# Nanobody mutations against a Neisseria gonorrhoeae glycosyltransferase family 2 protein

Target sequence: MQPLVSVLICAYNAEKYFAQSLSAVVNQTWRNLDILIVDDGSTDGTPAIARRFQEQDGRIRIISNPRNLGFIASLNIGLDELAKSGGGGYIARTDADDIASPGWIEKIVGEMEKDRSIIAMGAW

Starting nanobody, numbered sequentially along the chain: QVQLVESGGGLVQPRGSLRLSCAASGFTFPILFMSWYRQAPGKEREMVSTIRIKYGDTNYSDSVKGRFTISRDNAKNTVYLHMNSLKPEDTAVYYCNALSASEDPWGQGTQVTVSS

Co-folded model of the target and the binder:
Amino acid sequence: MQPLVSVLICAYNAEKYFAQSLSAVVNQTWRNLDILIVDDGSTDGTPAIARRFQEQDGRIRIISNPRNLGFIASLNIGLDELAKSGGGGYIARTDADDIASPGWIEKIVGEMEKDRSIIAMGAW
Amino acid sequence: QVQLVESGGGLVQPRGSLRLSCAASGFTFPILFMSWYRQAPGKEREMVSTIRIKYGDTNYSDSVKGRFTISRDNAKNTVYLHMNSLKPEDTAVYYCNALSASEDPWGQGTQVTVSS
Repeated sequence: MQPLVSVLICAYNAEKYFAQSLSAVVNQTWRNLDILIVDDGSTDGTPAIARRFQEQDGRIRIISNPRNLGFIASLNIGLDELAKSGGGGYIARTDADDIASPGWIEKIVGEMEKDRSIIAMGAW
Repeated sequence: QVQLVESGGGLVQPRGSLRLSCAASGFTFPILFMSWYRQAPGKEREMVSTIRIKYGDTNYSDSVKGRFTISRDNAKNTVYLHMNSLKPEDTAVYYCNALSASEDPWGQGTQVTVSS
């Protein structure tokens, strides 16, 4: 019924706000989500937060880089995984320290359906 | 203060039933998930069941699927674990957990013993 939306989150040493950021994604009004976290070799509590949420929410998948490779590398790793797994129609990206509004995904999908030339919208 | 109060444990015969309750209070952020975990003697604590409080969707470990049901009463901030067709291997201390954006407390645990 709802098209699948893949939410890509690249995280590095984000322990201060990451639980709040993930909470916002988990509780989006849009429920048909694939939540992909790329942890870029964090050295703080970030990976533990990601795993704790994954334990509770089966929509969450985690890729752990062996070390800090940088944002662009993490982004490409995440996009390659989404392309391989056949993630569906839409990709949304948010920062590991952003707190998305509850209707964020619903609004993005609504805008894309109005203008079919729009390929992707981020939370930037 | 954040508080989880469990009840409903006890001794039961094989193939019997029990209902566990867990009441939550004192949270400052909305609760995202409430879960039941269990720990048998000599084993690691394992997830049994979880429910997402906002939407009511549930998840179960393979070992309890079809036998256990988690449900919620949001007006009372309470979740229940209905356990049916109990087996001796279900004997454990059962713990309630609640996860919010900033809180991840555990209850004190309630003993469930299924006689062999």

All structures and binding effects here come from computational prediction, not from laboratory measurement.

## Round 1: T50K

Binder Thr50, in CDR2, hydrogen-bonds to the target's helical Gln56. With T50K in place, the binder is predicted to underperform the starting design by far. No reliable pose emerges, perhaps because the long, charged lysine cannot fit where threonine sits. The starting design remains the template.

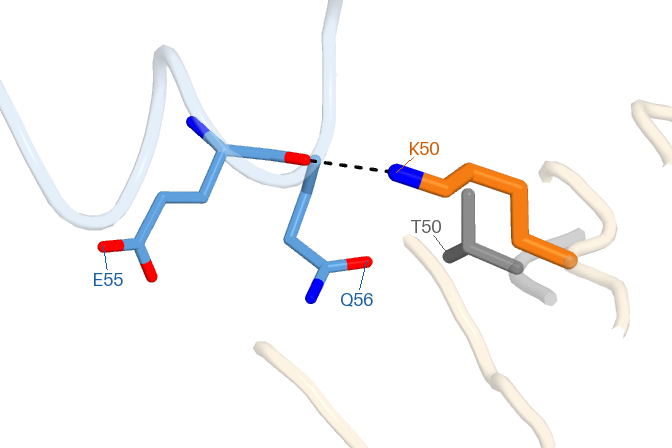
T50K near target Glu55 and Gln56, with the old side chain gray, the new one orange and target residues blue. Only one of the repeated predictions is pictured each time, with dashes for its possible hydrogen bonds; the text counts only contacts that most of the models share.

## Round 2: S35G + Y55G

CDR1's Ser35 hydrogen-bonds to target Gln56, while CDR2's Tyr55 bonds to the target's Gln28 backbone and lies against its Arg31. S35G + Y55G is likely very detrimental to binding relative to the template, and is dropped. The pose becomes uncertain, and either missing side chain could be responsible.

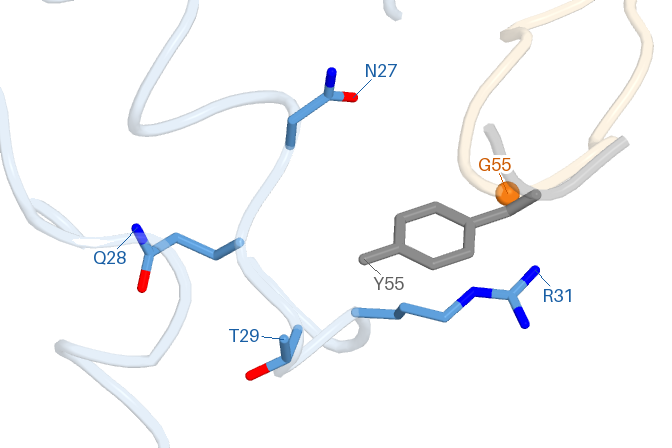
Y55G, overlaid on the template's pose, with target Asn27, Gln28, Thr29 and Arg31.

## Round 3: K54T

Lys54, in CDR2, rests against target Asn27. For K54T, the model expects binding to rise, and the variant becomes the template. Thr54 hydrogen-bonds to Asn27, so a short hydroxyl side chain seems to suit this amide better than lysine does.

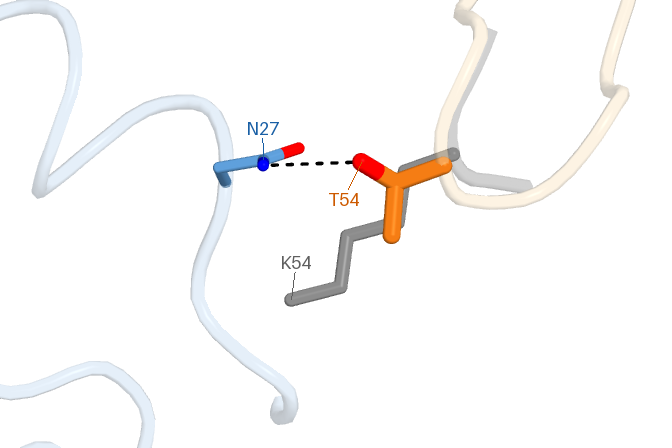
K54T beside target Asn27.

## Round 4: D104I

CDR3's Asp104 packs against the target's helical Arg52 and forms a salt bridge with it. Predicted binding deteriorates sharply with D104I, so the template stays. The model cannot place the binder confidently, plausibly because isoleucine leaves the arginine without its charge partner.

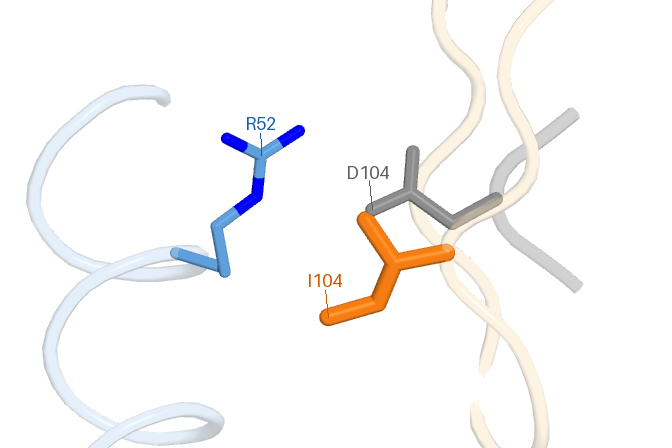
D104I beside target Arg52.

## Round 5: R52N

The binder's own Arg52, in CDR2, bonds to the backbone of target Val26 but sits near target Arg31 and Arg59. With R52N in place, the binder is predicted to outperform the template, and replaces it.

Asn52 hydrogen-bonds to target Asn27. Binder Thr50 now also packs against target Gln56, while Leu99 leaves that residue and Phe29 leaves target Gln20. The gain probably combines relief of charge repulsion with a well-placed polar group.

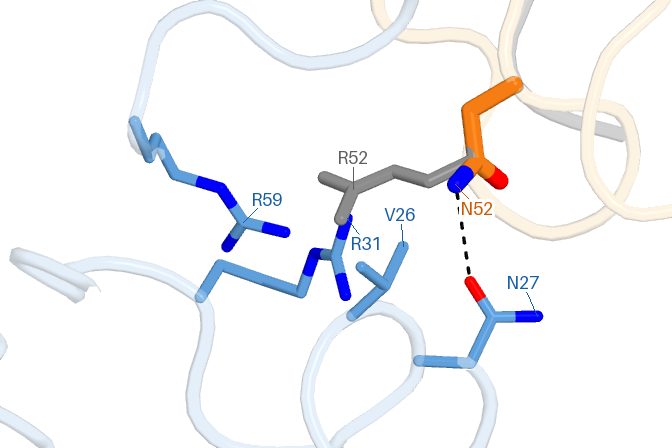
R52N among target Val26, Asn27, Arg31 and Arg59.

## Round 6: F29S + D57E

CDR1's Phe29 now has no consistent target contact, and CDR2's Asp57 forms a salt bridge with target Arg31. F29S + D57E is likely beneficial for binding, and both mutations enter the template. Ser29 makes no steady contact either, Glu57 keeps the bridge, and binder Leu32 gains packing on target Asn27. Glutamate's longer reach may help, but neither mutation can be credited alone.

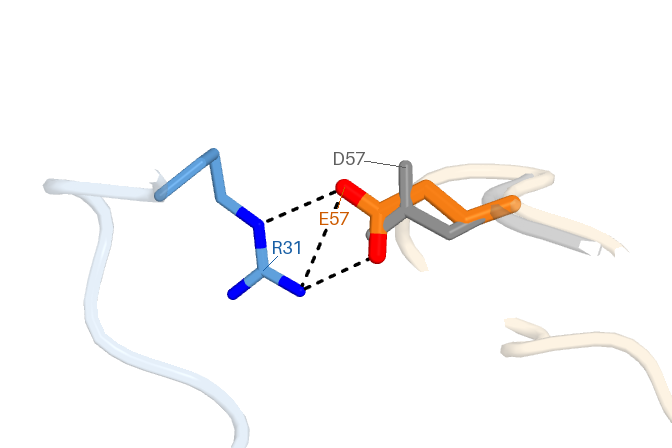
D57E beside target Arg31.

## Round 7: A101T

Ala101, in CDR3, touches the target's helical Gln20. For A101T, the model expects binding to hold, and the template is kept. Thr101 also reaches target Ala19, but binder Leu32 and Thr54 lose target Asn27, and Leu99 loses target Arg52. These changes may cancel out.

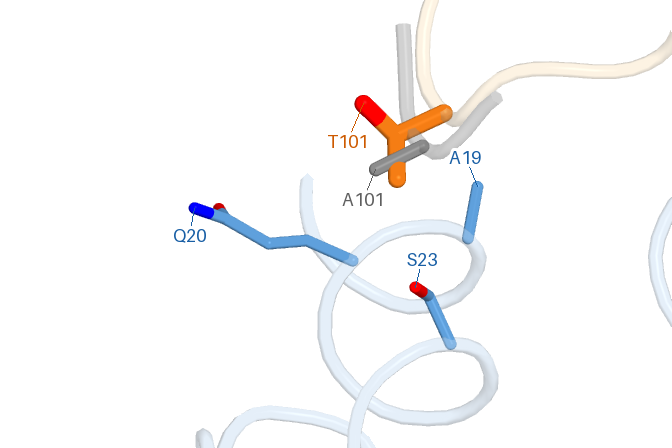
A101T near target Ala19, Gln20 and Ser23.

## Round 8: Y55D + N97F

Binder Tyr55 bonds to the backbone of target Asn27 and Gln28 and packs against Asn27 and Arg31. CDR3's Asn97 hydrogen-bonds to target Arg52. Predicted binding deteriorates severely with Y55D + N97F, and the pair is discarded. With no trustworthy pose, the lost ring at 55 and the added bulk at 97 are both possible causes.

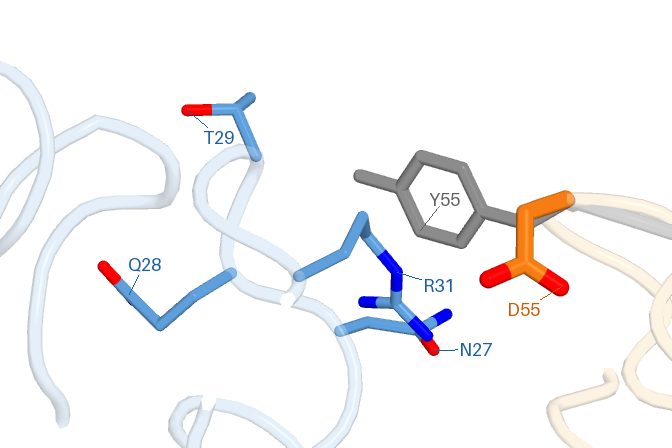
Y55D, overlaid on the template's pose, with target Asn27, Gln28, Thr29 and Arg31.

## Round 9: S35L

Binder Ser35 hydrogen-bonds to target Gln56. With S35L in place, the binder is predicted to fall far short of the template, which stays. Leu35 only packs against Gln56, and framework Tyr37 loses its bond to target Arg52. The site appears to need a small polar group.

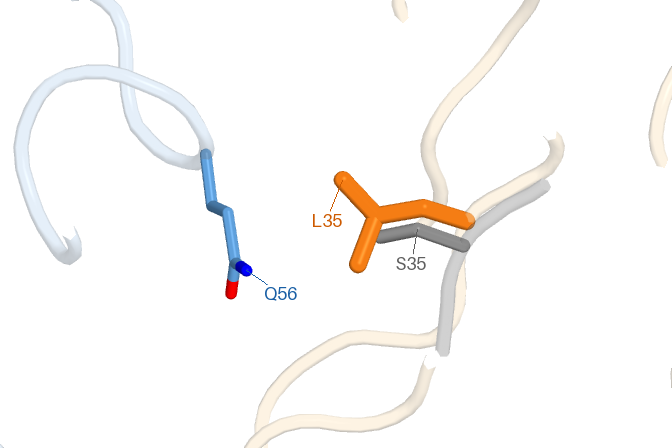
S35L beside target Gln56.

## Round 10: N97V

Binder Asn97 hydrogen-bonds to target Arg52. N97V is likely neutral for binding and is not carried forward. Val97 hardly grazes the arginine, so this bond seems dispensable, perhaps because binder Tyr37 and Asp104 still engage that residue.

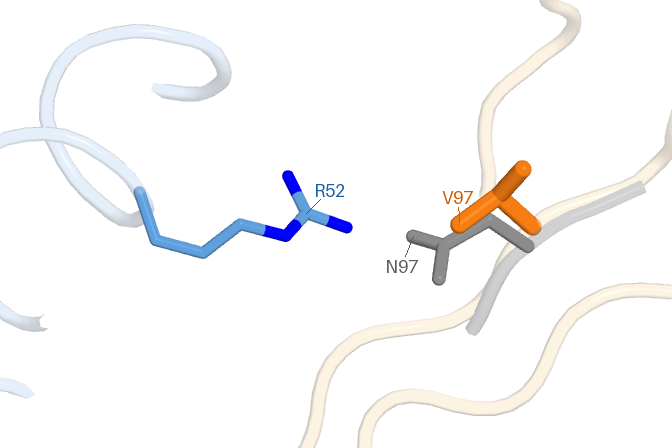
N97V beside target Arg52.

## Round 11: D104T

Binder Asp104 supplies the salt bridge to target Arg52. For D104T, the model expects binding to fall, so aspartate stays. Thr104 still packs against the arginine, but the bridge disappears, along with the bonds from binder Tyr37 and Asn97. The carboxylate may hold Arg52 in position for those partners.

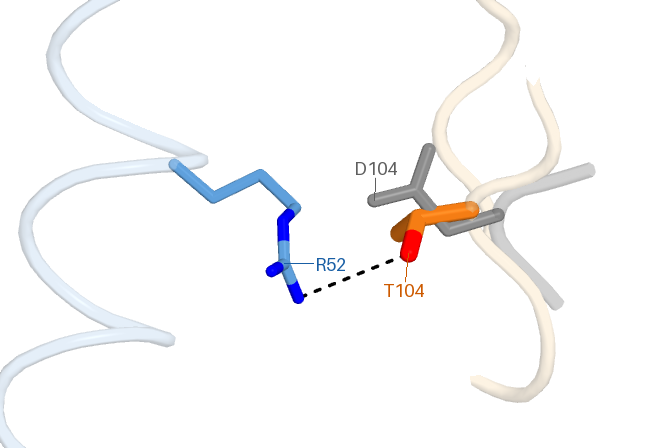
D104T beside target Arg52.

## Round 12: N52Y

Binder Asn52 hydrogen-bonds to target Asn27. Predicted binding deteriorates with N52Y, leaving the template unchanged. Tyr52 leans on target Val26 instead, and binder Thr54 also loses its bond to Asn27. Aromatic packing apparently cannot replace these polar contacts.

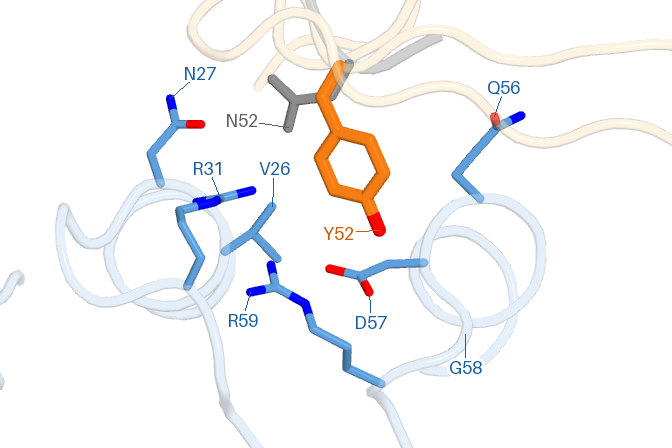
N52Y among target Val26, Asn27, Arg31, Gln56, Asp57 and Arg59.

## Round 13: Y55F + D104E

Binder Tyr55 bonds to the target's backbone at Asn27 and Gln28, and Asp104 pairs with target Arg52. With Y55F + D104E in place, the binder is predicted to underperform the template, and neither is kept. Phe55 retains the packing but, lacking a hydroxyl, loses the backbone bonds. Glu104 retains the salt bridge, yet binder Tyr37 loses its bond to target Arg52. Either change could explain the decline.

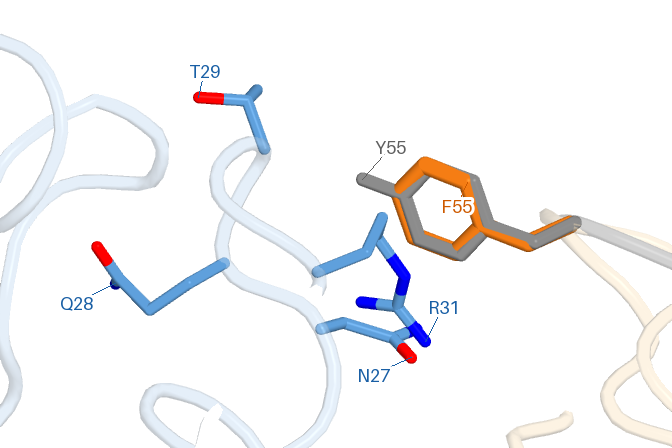
Y55F with target Asn27, Gln28, Thr29 and Arg31.

## Round 14: N52G + T54R

Binder Asn52 and Thr54 both hydrogen-bond to target Asn27. N52G + T54R is likely highly detrimental to binding, and the template stands. Gly52 has no lasting contact and Arg54 only brushes Asn27. Binder Leu32 loses Asn27 too, and Tyr55 loses its bond to target Gln28, though Leu99 regains target Gln56. The weakened hold around Asn27 probably matters, but each mutation's share is unknown.

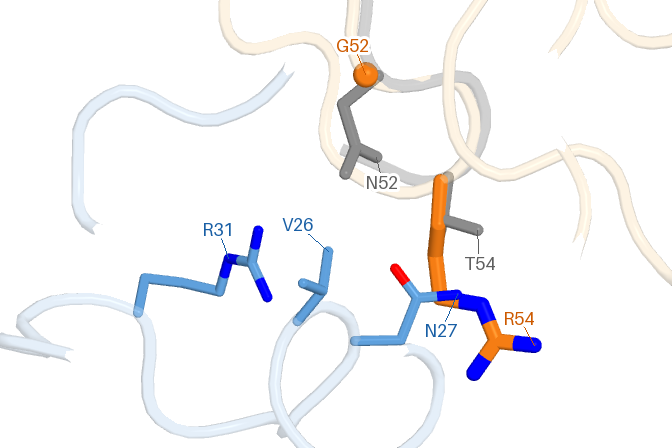
N52G + T54R near target Val26, Asn27 and Arg31.

## Round 15: Y55W

Binder Tyr55 covers target Asn27 and Arg31 and bonds to the Asn27 and Gln28 backbone. For Y55W, the model expects binding to hold, and tyrosine is retained. Trp55 keeps the packing and the Asn27 bond, loses the Gln28 bond and reaches target Thr29, while binder Leu32 slips off Asn27. Another aromatic hydrogen-bond donor seems able to fill this role.

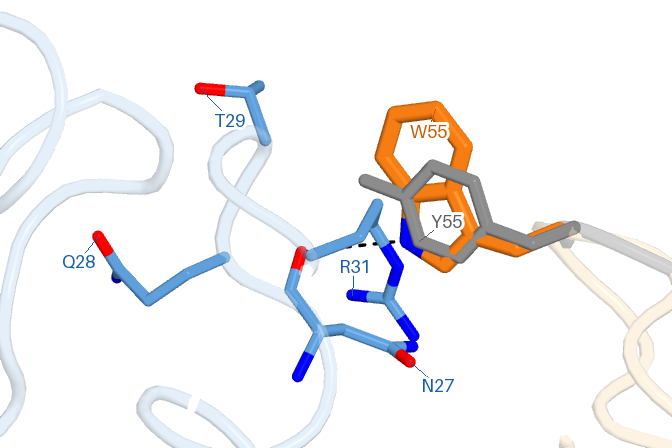
Y55W with target Asn27, Gln28, Thr29 and Arg31.

## Round 16: L32I

CDR1's Leu32 packs against target Ser23, Asn27 and Phe53. Predicted binding holds steady with L32I, which is not adopted. Ile32 keeps Ser23 and Asn27 but misses Phe53, and binder Leu99 loses target Arg52. A similarly sized hydrophobic side chain appears sufficient.

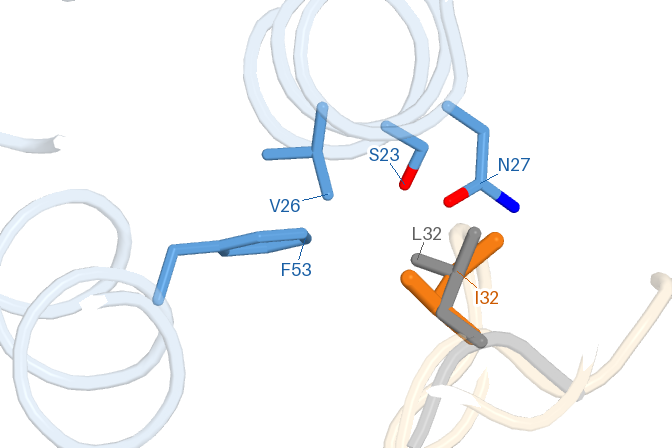
L32I among target Ser23, Val26, Asn27 and Phe53.

## Round 17: L99P

CDR3's Leu99 lies against target Arg52 and Phe53. With L99P in place, the binder is predicted to underperform the template by a wide margin, and leucine stays. Pro99 touches target Gln56 instead, and binder Leu32 loses target Asn27. Proline probably lacks the reach to cover Phe53 and may distort the loop.

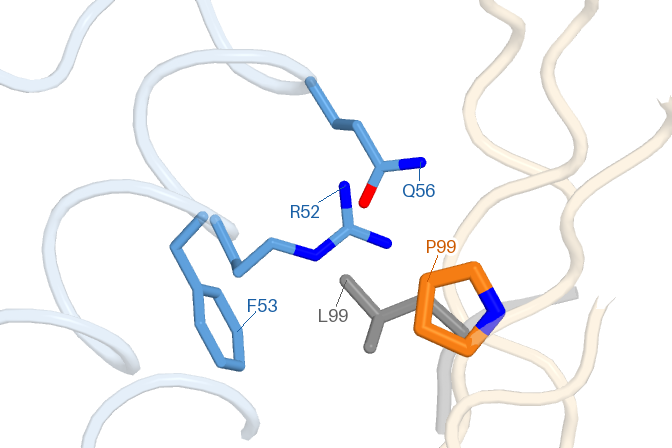
L99P near target Arg52, Phe53 and Gln56.

## What the predictions favor

The best design is the round 6 template, carrying F29S + R52N + K54T + D57E. It has a confidently modelled interface and far better predicted binding than the start.

Final sequence: QVQLVESGGGLVQPRGSLRLSCAASGFTSPILFMSWYRQAPGKEREMVSTINITYGETNYSDSVKGRFTISRDNAKNTVYLHMNSLKPEDTAVYYCNALSASEDPWGQGTQVTVSS

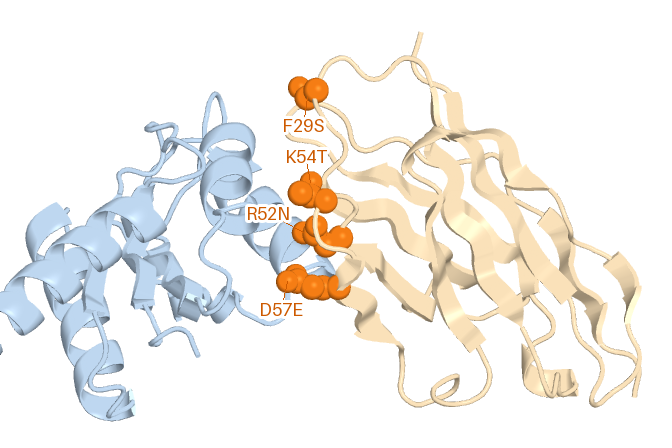
The final complex, with the target pale blue, the binder pale orange and side chains that differ from the start as orange spheres.

On the target's Arg52–Gln56 helix, the predictions favor small hydroxyl side chains at binder positions 35 and 50 facing Gln56, and aspartate at 104 facing Arg52. Binder Leu99 supplies hydrophobic packing there. Phe33 and Tyr37 also contact this helix but are never varied.

Around target Asn27 and Arg31, they favor short, neutral polar residues at binder 52 and 54, an aromatic hydrogen-bond donor at 55 and an acid at 57. Position 32 accepts leucine or isoleucine, 97 asparagine or valine, and 101 alanine or threonine.

They argue against leucine at binder 35, lysine at 50, arginine or tyrosine at 52, proline at 99 and uncharged residues at 104.